How does a binder hold on to a surface that is oily in some places and charged right next door? This site mixed isoleucines, leucines and aromatic rings with acidic and basic side chains, spread over strands, loops and a little helix. A partner had to cover the nonpolar parts without stranding a charge away from water. The target was a DUF2147 domain-containing protein from Bacteroidota, possibly just one domain of it, and the binder was a nanobody of 121 residues.

The target sequence: MKTRKRLWMRLCLSALLLIAGSFYVHAQDLAGIWLTKDGISKIEIYKAKDGLYYGKLIWTKDQSADAKKFHGELILTGLNKESDKEYQGKAHDPEQDKTYSCTIKVKDINHLDLRGYIGISIIGRTERWIRVSR

The starting nanobody: QVQLVETGGGSVQAGDSLTLSCAASERIPDDGDIGWYRQVPGKEREPVAALRLSDGSTNYADSVEGRFTISRDNAKNTMYLRMSSLKPEDTAVYYCAADLPGRFFFPRFYWGQGTQVTVSS

A model of the two together, with the target as the first chain:
Amino acid sequence: MKTRKRLWMRLCLSALLLIAGSFYVHAQDLAGIWLTKDGISKIEIYKAKDGLYYGKLIWTKDQSADAKKFHGELILTGLNKESDKEYQGKAHDPEQDKTYSCTIKVKDINHLDLRGYIGISIIGRTERWIRVSR
Amino acid sequence: QVQLVETGGGSVQAGDSLTLSCAASERIPDDGDIGWYRQVPGKEREPVAALRLSDGSTNYADSVEGRFTISRDNAKNTMYLRMSSLKPEDTAVYYCAADLPGRFFFPRFYWGQGTQVTVSS
């Protein structure tokens, strides 16, 4: 009885370590599907052949035809890793046809902070995005 | 789409006061931010003042703190920059700006066309 209970605990610990290891490796990758602030859209971030990350609008909470015409648009372009958890690139608003500089900080496995700006700005809010899929 | 239009720029003497206005084409939501920037020819556009609409907090560049005041009038969809004790180094093109939550994207910035302020010695 006691030997089987200890063996079961060792097997569970090994399974947890394998799951945690896989999860940790996955969490270090910016790629995935991200829910934007207030749940209004989803952005798919992927690594392209040029080694940079790109993000496209794949879903909007607003299901009108006006909103759906922007599905598939590139919103994030040329995201380059600047440090362990930081990326720099461009954000494009296809409705206004305007491009901003942006930074992304990966906070943990399921959260990133995104800040868009033009030049040095005291205006500019950090948006927290939530991973919804690897 | 929000459009911003500045008015109230002009030429004044050092020590004078001047108030800039920025009319917005629609109400700016309370979860947005508004602000003023300025640009001297040959230099980057620099921040001057900001107002967070959600809690009314303000932030000023060190060079203007105590002299400039940002405010808004929600009934008129208008924001203001009251500038007092003006100095020649305040000479610039002044732009109003708004940072709104994006309809489908992260924040969207809107800029006015700019208004010239010239401060003579």

None of these binders was made or tested, and every structure and binding effect here is a prediction. Residues are numbered sequentially along each chain, without an antibody numbering scheme.

In the starting model, the binder's CDR3 loop made most of the contacts. Its phenylalanines F104, F105, F106 and F109 lay against the target, while its R103 and R108 reached an acidic patch formed by target D93 and E95. Beside the loop, the binder's framework and CDR2 covered a target loop carrying I118, I120, I122 and I123. This design was the first baseline, the best so far against which each variant was compared.

The first variant carried S57T, in the binder's CDR2, and predicted affinity was essentially unchanged. Threonine keeps the hydroxyl of serine and adds a methyl group, but neither residue had a steady contact with the target. Elsewhere, binder Y110 lost its packing on target Q96, at no evident cost. The baseline kept its serine.

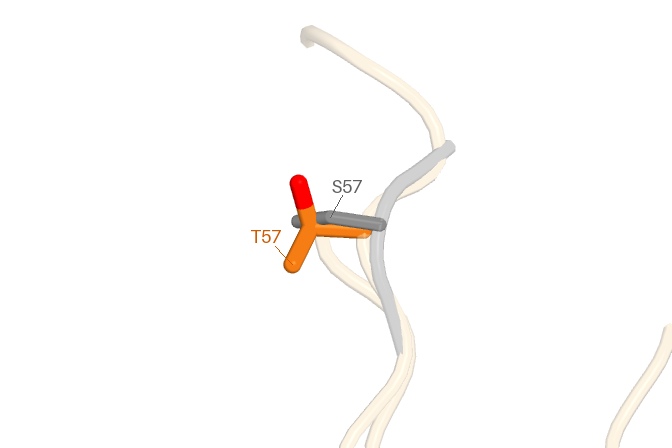
S57T with the old binder laid onto the new pose, the old side chain in gray and the new in orange; target residues, blue in the close-ups, are too distant to appear here. These views use one predicted model apiece and draw its polar contacts as dashes; some don't hold up in repeat predictions, and the text doesn't count them.

With F105W, in CDR3, the modelled interaction stayed about as strong. The phenylalanine had packed on target L57, I75, D93 and P94, and the larger tryptophan kept only I75 and D93. Its neighbors F106 and P107 lost some packing too, while binder D31 gained a salt bridge to target R125, and binder D33 and Y37 gained hydrogen bonds to the target backbone. Gains and losses may have offset each other, and the baseline stood.

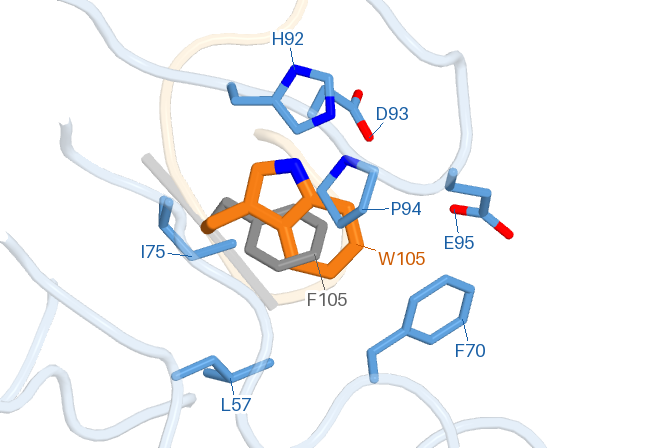
F105W with target L57, F70, I75, D93 and P94.

Y110L, near the end of CDR3, was computed to be neutral. The tyrosine had rested on target Q96, and leucine offered a smaller side chain without ring or hydroxyl. This variant could not be placed reliably on the target, so its contacts were unknown, and it was not adopted.

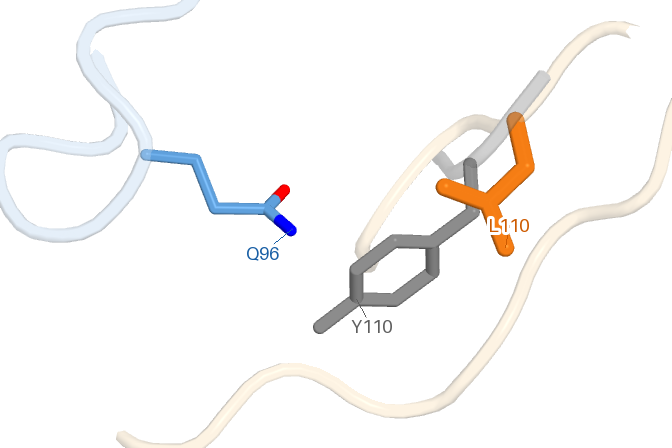
Y110L beside target Q96.

The CDR3 substitution G102E was predicted to weaken binding. The glycine had only grazed target I40, and the glutamate variant had no trustworthy pose. Glycine permits backbone angles that other residues resist, so the loop may have needed that freedom, or the added charge may have been unwelcome. Glycine stayed.

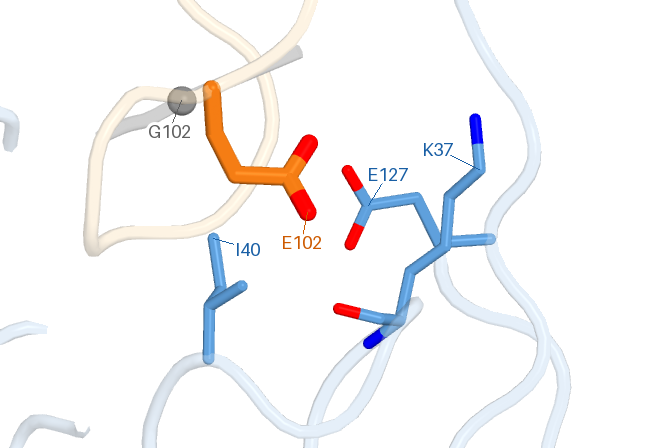
G102E with target K37, I40 and E127.

For Y110W, predicted affinity barely moved. A larger ring replaced the tyrosine that had touched target Q96, although the model was too uncertain to show where it went. Taken with the leucine result, this suggested that binder position 110 contributed little. The baseline was unchanged.

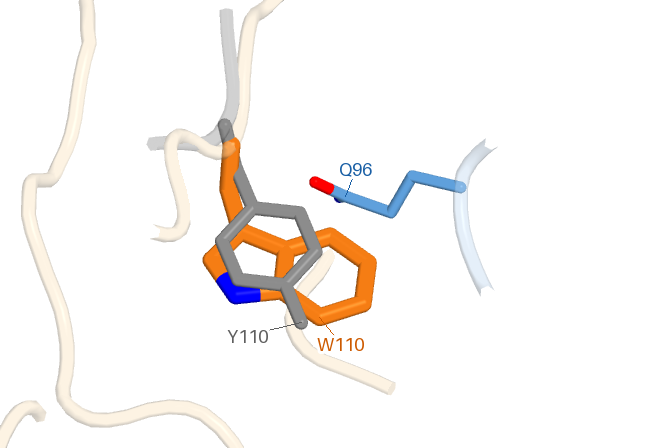
Y110W beside target Q96.

I34T, in CDR1, was expected to bind about as well as the baseline. The isoleucine had made only glancing contact with target I123, so a smaller, more polar residue presumably had little to lose. No dependable pose emerged to confirm that, and the substitution was left behind.

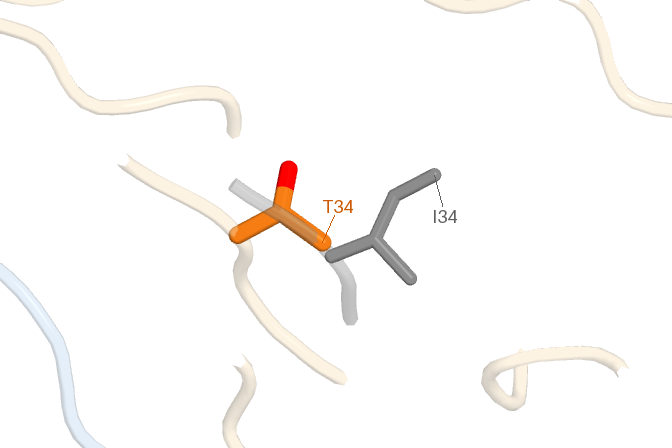
I34T, with no target residue near enough to be drawn.

F104L, back in CDR3, also left predicted binding about level. The phenylalanine had packed on target T60, D62, A67 and F70, with its backbone hydrogen-bonded to target S41. Leucine is still hydrophobic and has the same backbone, so it might have done a similar job, but its placement was uncertain. The baseline retained phenylalanine.

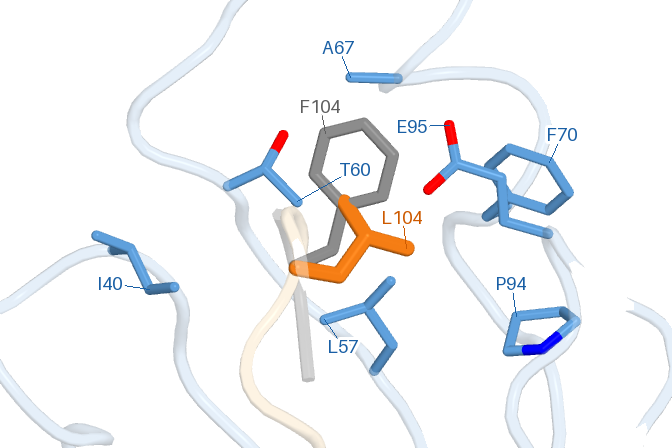
F104L with target L57, T60, A67 and F70.

The next substitution, R103Y in CDR3, was computed to be unfavorable. The arginine had formed a salt bridge with target E95, which a neutral tyrosine cannot make. Losing that pairing was a plausible cause, though the variant gave no reliable pose to check. Arginine remained.

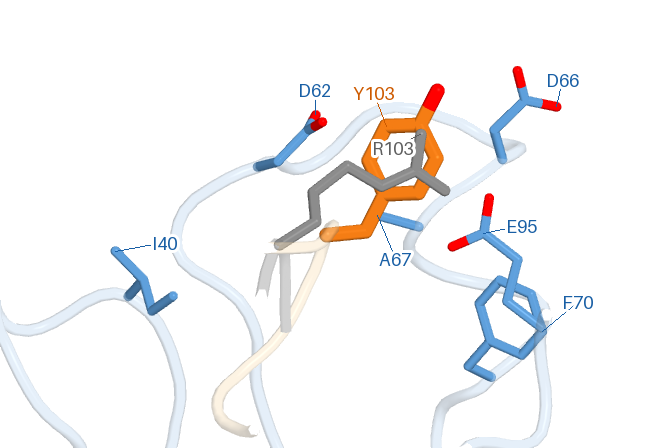
R103Y with target D62, D66, A67 and E95.

One variant combined A50Y in CDR2 with F104V and F105M in CDR3, and the modelled interaction got weaker. The binder's small A50 had sat against target I122 and I123, where tyrosine might have been crowded, and the other substitutions removed the rings that had lain on target F70 and I75. With the pose unresolved and everything changed at once, no single substitution could be blamed. None was kept.

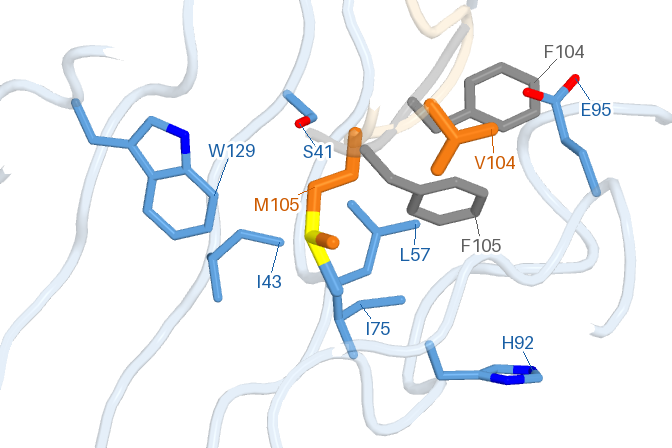
F104V and F105M with target S41, I43, L57, I75 and W129.

When G102L, R103W and F109P were made together in CDR3, predicted affinity decreased. Binder G102 lost its flexibility and R103 the charge that had paired with target E95. Binder F109 had packed on target Y100, G116, Y117, I118 and G124 and made a backbone hydrogen bond to Y100, and proline has neither an aromatic ring nor a backbone NH. Any of these could have mattered, and the new contacts could not be read. The starting design remained the baseline.

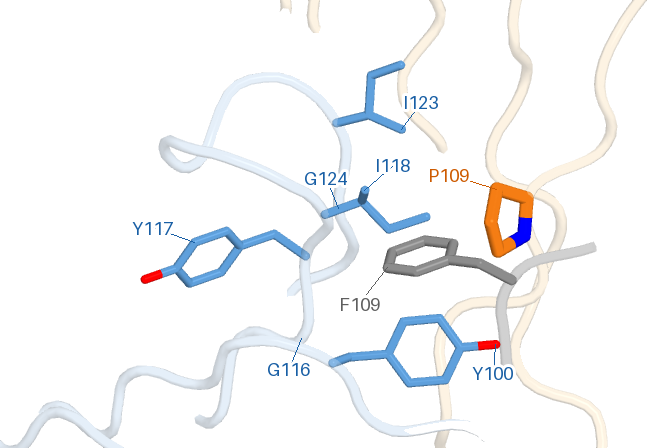
F109P with target Y100, G116, Y117, I118, I123 and G124.

F105G was predicted to strengthen binding by a large margin. The ring's packing on target L57, I75, D93 and P94 disappeared, and the glycine only brushed target T36, I40, E127 and W129, a different set of neighbors. Binder F104 and F106 gave up some packing, and binder R52 came close to the like charge of target R115. In return, binder D31 gained a salt bridge to target K37 and binder P47 reached target I123.

Why would removing a ring help, when enlarging it had made no difference? The contacts alone did not say, but a reasonable inference was that glycine let the loop settle in a way that bulky residues did not allow. This variant became the baseline.

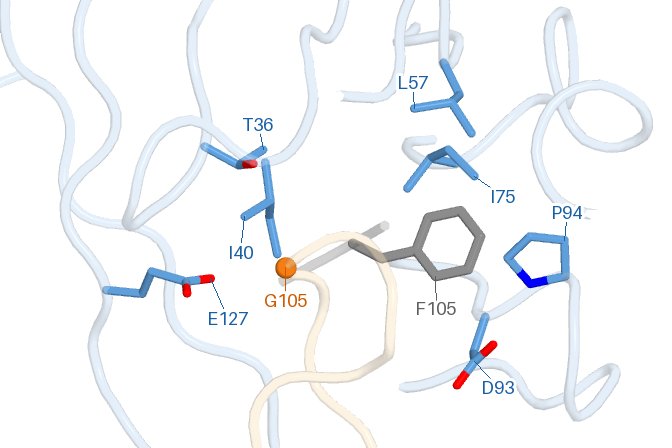
F105G with target T36, I40, L57, I75, D93, P94 and E127.

On that background, R108N in CDR3 was expected to be a weaker binder. The arginine had formed salt bridges with target D93 and E95 and packed on Q96, whereas the short, neutral asparagine scarcely reached D93. New backbone hydrogen bonds, from binder F104 to target T36 and binder F109 to target Q96, apparently did not compensate. The acidic patch seemed to need a long, positive partner, and the substitution was dropped.

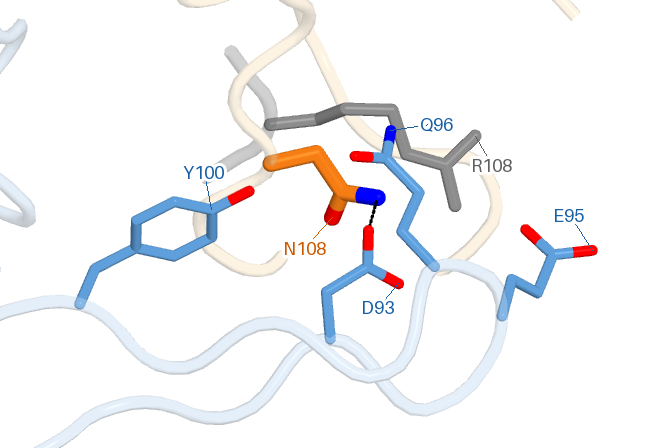
R108N with target D93, E95, Q96 and Y100.

With D99T, at the start of CDR3, predicted affinity increased. The aspartate had packed on target G124 and R125 and hydrogen-bonded to the R125 backbone, while threonine kept just the G124 packing. Binder D31 gained a salt bridge to target R125, and binder Y37 and F104 gained hydrogen bonds to target I118 and T36, although other contacts went, including binder F109's bond to target Y100. The aspartate had made no salt bridge, so removing a partly covered charge may have been the benefit. D99T joined F105G in the baseline.

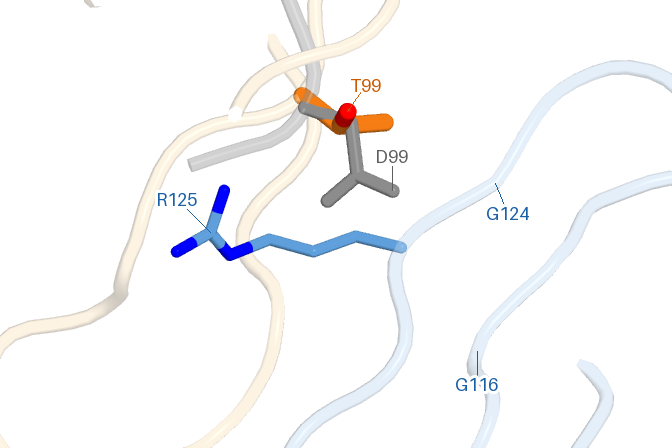
D99T with target G116, G124 and R125.

The combination of R103Y, G105N and F106Y was computed to be strongly unfavorable. In the baseline, binder R103 had formed salt bridges with target D62, D66 and E95, and tyrosine kept only a hydrogen bond to D62 and the packing on A67. Binder G105 had a backbone hydrogen bond to target W129, whereas asparagine lay against T36 and K37 instead. Binder Y106 kept the contact with target I75 and added packing on D93 and P94 and hydrogen bonds to D93 and E95, but binder P107 came away from target Y100. The lost charge and lost glycine both fitted earlier results, though their shares could not be separated. The baseline stood.

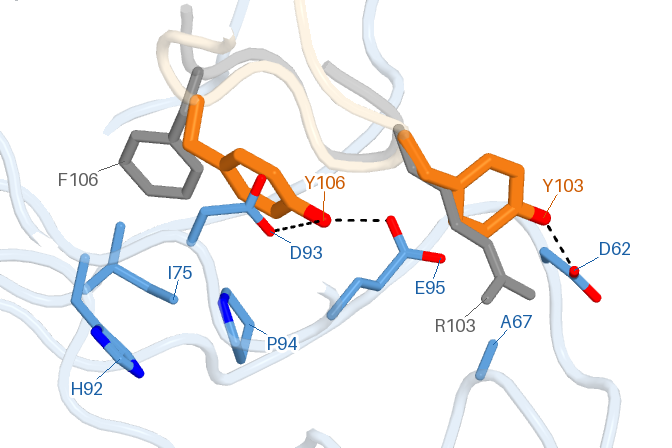
F106Y and R103Y with target D62, A67, I75, D93, P94 and E95.

R52Q in CDR2, together with P101A and R108K in CDR3, made the modelled interaction stronger. Neither residue at binder position 52 had a steady target contact, though glutamine removed a charge seen earlier near target R115. Binder P101 had packed on target R125, and alanine instead made a backbone hydrogen bond to target E127. Lysine, unlike asparagine at that position, preserved the salt bridges to target D93 and E95 and the packing on Q96. Binder D33 also gained a salt bridge to target R125, and framework contacts shifted along the isoleucine-rich loop. The credit belonged to the set, and all three entered the baseline.

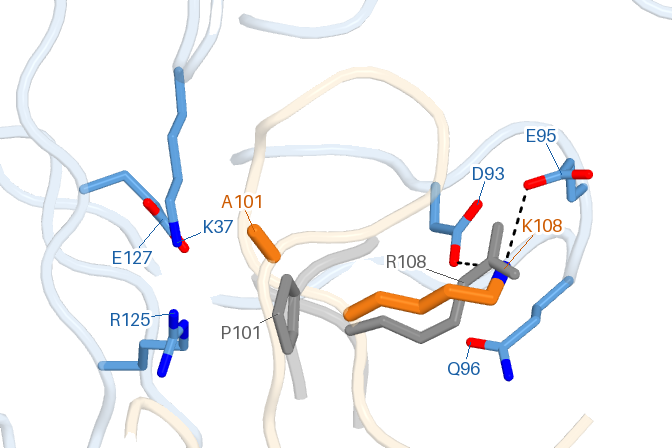
R108K and P101A with target K37, D93, E95, Q96, R125 and E127.

For D31E in CDR1 with L100G and F109Q in CDR3, predicted affinity decreased sharply. The glutamate kept the salt bridge to target K37, and binder position 100 touched the target only lightly before and after. Glutamine at 109 still lay on target Y100 and I118, but lost the Y117 packing and the backbone hydrogen bond to Q96. Binder D33 switched its salt bridge from target R125 to R115, and binder P47 lost target G119 and I123. Putting a polar amide on a largely nonpolar patch was a likely cost, though it was not isolated. None of these was carried forward.

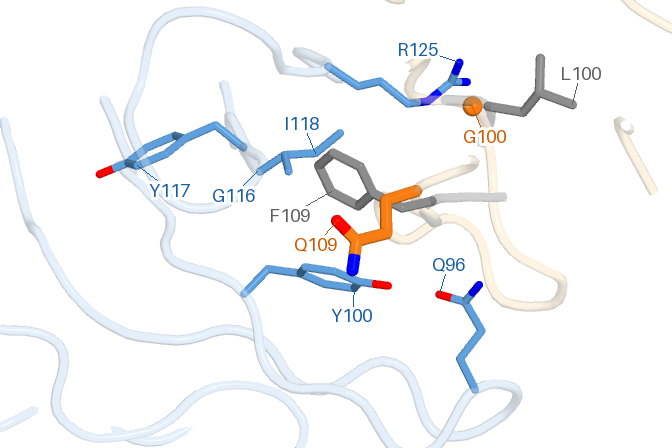
F109Q and L100G with target Q96, Y100, Y117, I118 and R125.

D31E and F109Q, combined this time with G102R, were predicted to weaken binding greatly. The binder again lost the ring that had covered target Y100, Y117 and I118, and a long, charged residue replaced the glycine near target I40. No convincing pose was found, so the fate of the salt bridge to target K37 was unknown. Because D31E and F109Q only ever appeared together, their effects stayed entangled. The baseline did not change.

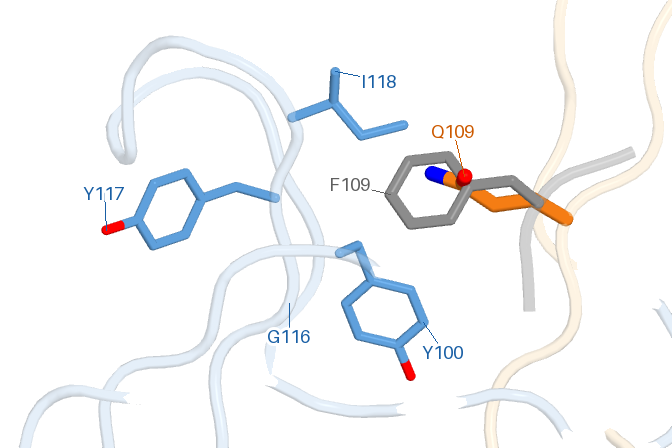
F109Q laid onto the earlier design's pose, with target Y100, G116, Y117 and I118.

The best design overall carried R52Q, D99T, P101A, F105G and R108K. It was expected to be a much stronger binder than the starting nanobody, and its interface was modelled with confidence.

Its sequence: QVQLVETGGGSVQAGDSLTLSCAASERIPDDGDIGWYRQVPGKEREPVAALQLSDGSTNYADSVEGRFTISRDNAKNTMYLRMSSLKPEDTAVYYCAATLAGRFGFPKFYWGQGTQVTVSS

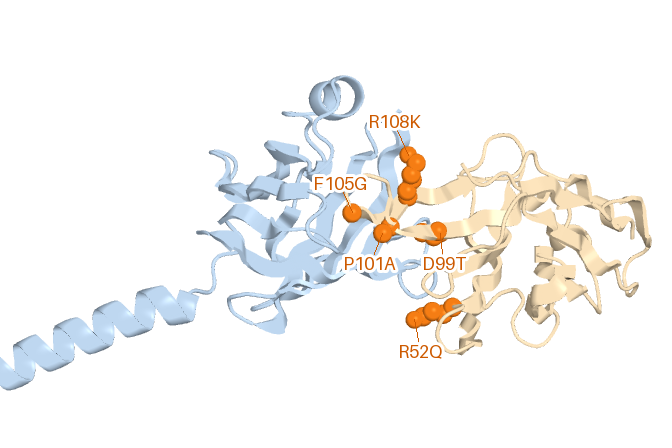
The whole final complex, with the target in pale blue, the binder in pale orange and the side chains that differ from the start as orange spheres.

So what did this target want? The predictions favored long, positive side chains at binder positions 103 and 108, the first facing target D62, D66 and E95, and the second, arginine or lysine, facing D93 and E95. They favored hydrophobic residues around them: binder F104 on target L57, T60, A67 and F70, with leucine apparently tolerated, F106 on I75 and P94, P107 on Y100 and L114, and F109 on Y100, Y117 and I118. In the final model, binder Y37, P47, A50, N59 and W111 covered the isoleucine-rich loop, while binder D31 and D33 paired with target K37 and R125.

The clearest predicted gain came from glycine at binder position 105, whose backbone ended up bonded to target W129, and a neutral threonine at 99 helped further. The things to avoid, on these predictions, were neutral residues at 103 or 108, a bulky side chain at 105, replacing the glycine at 102 and, less certainly, losing the ring at 109.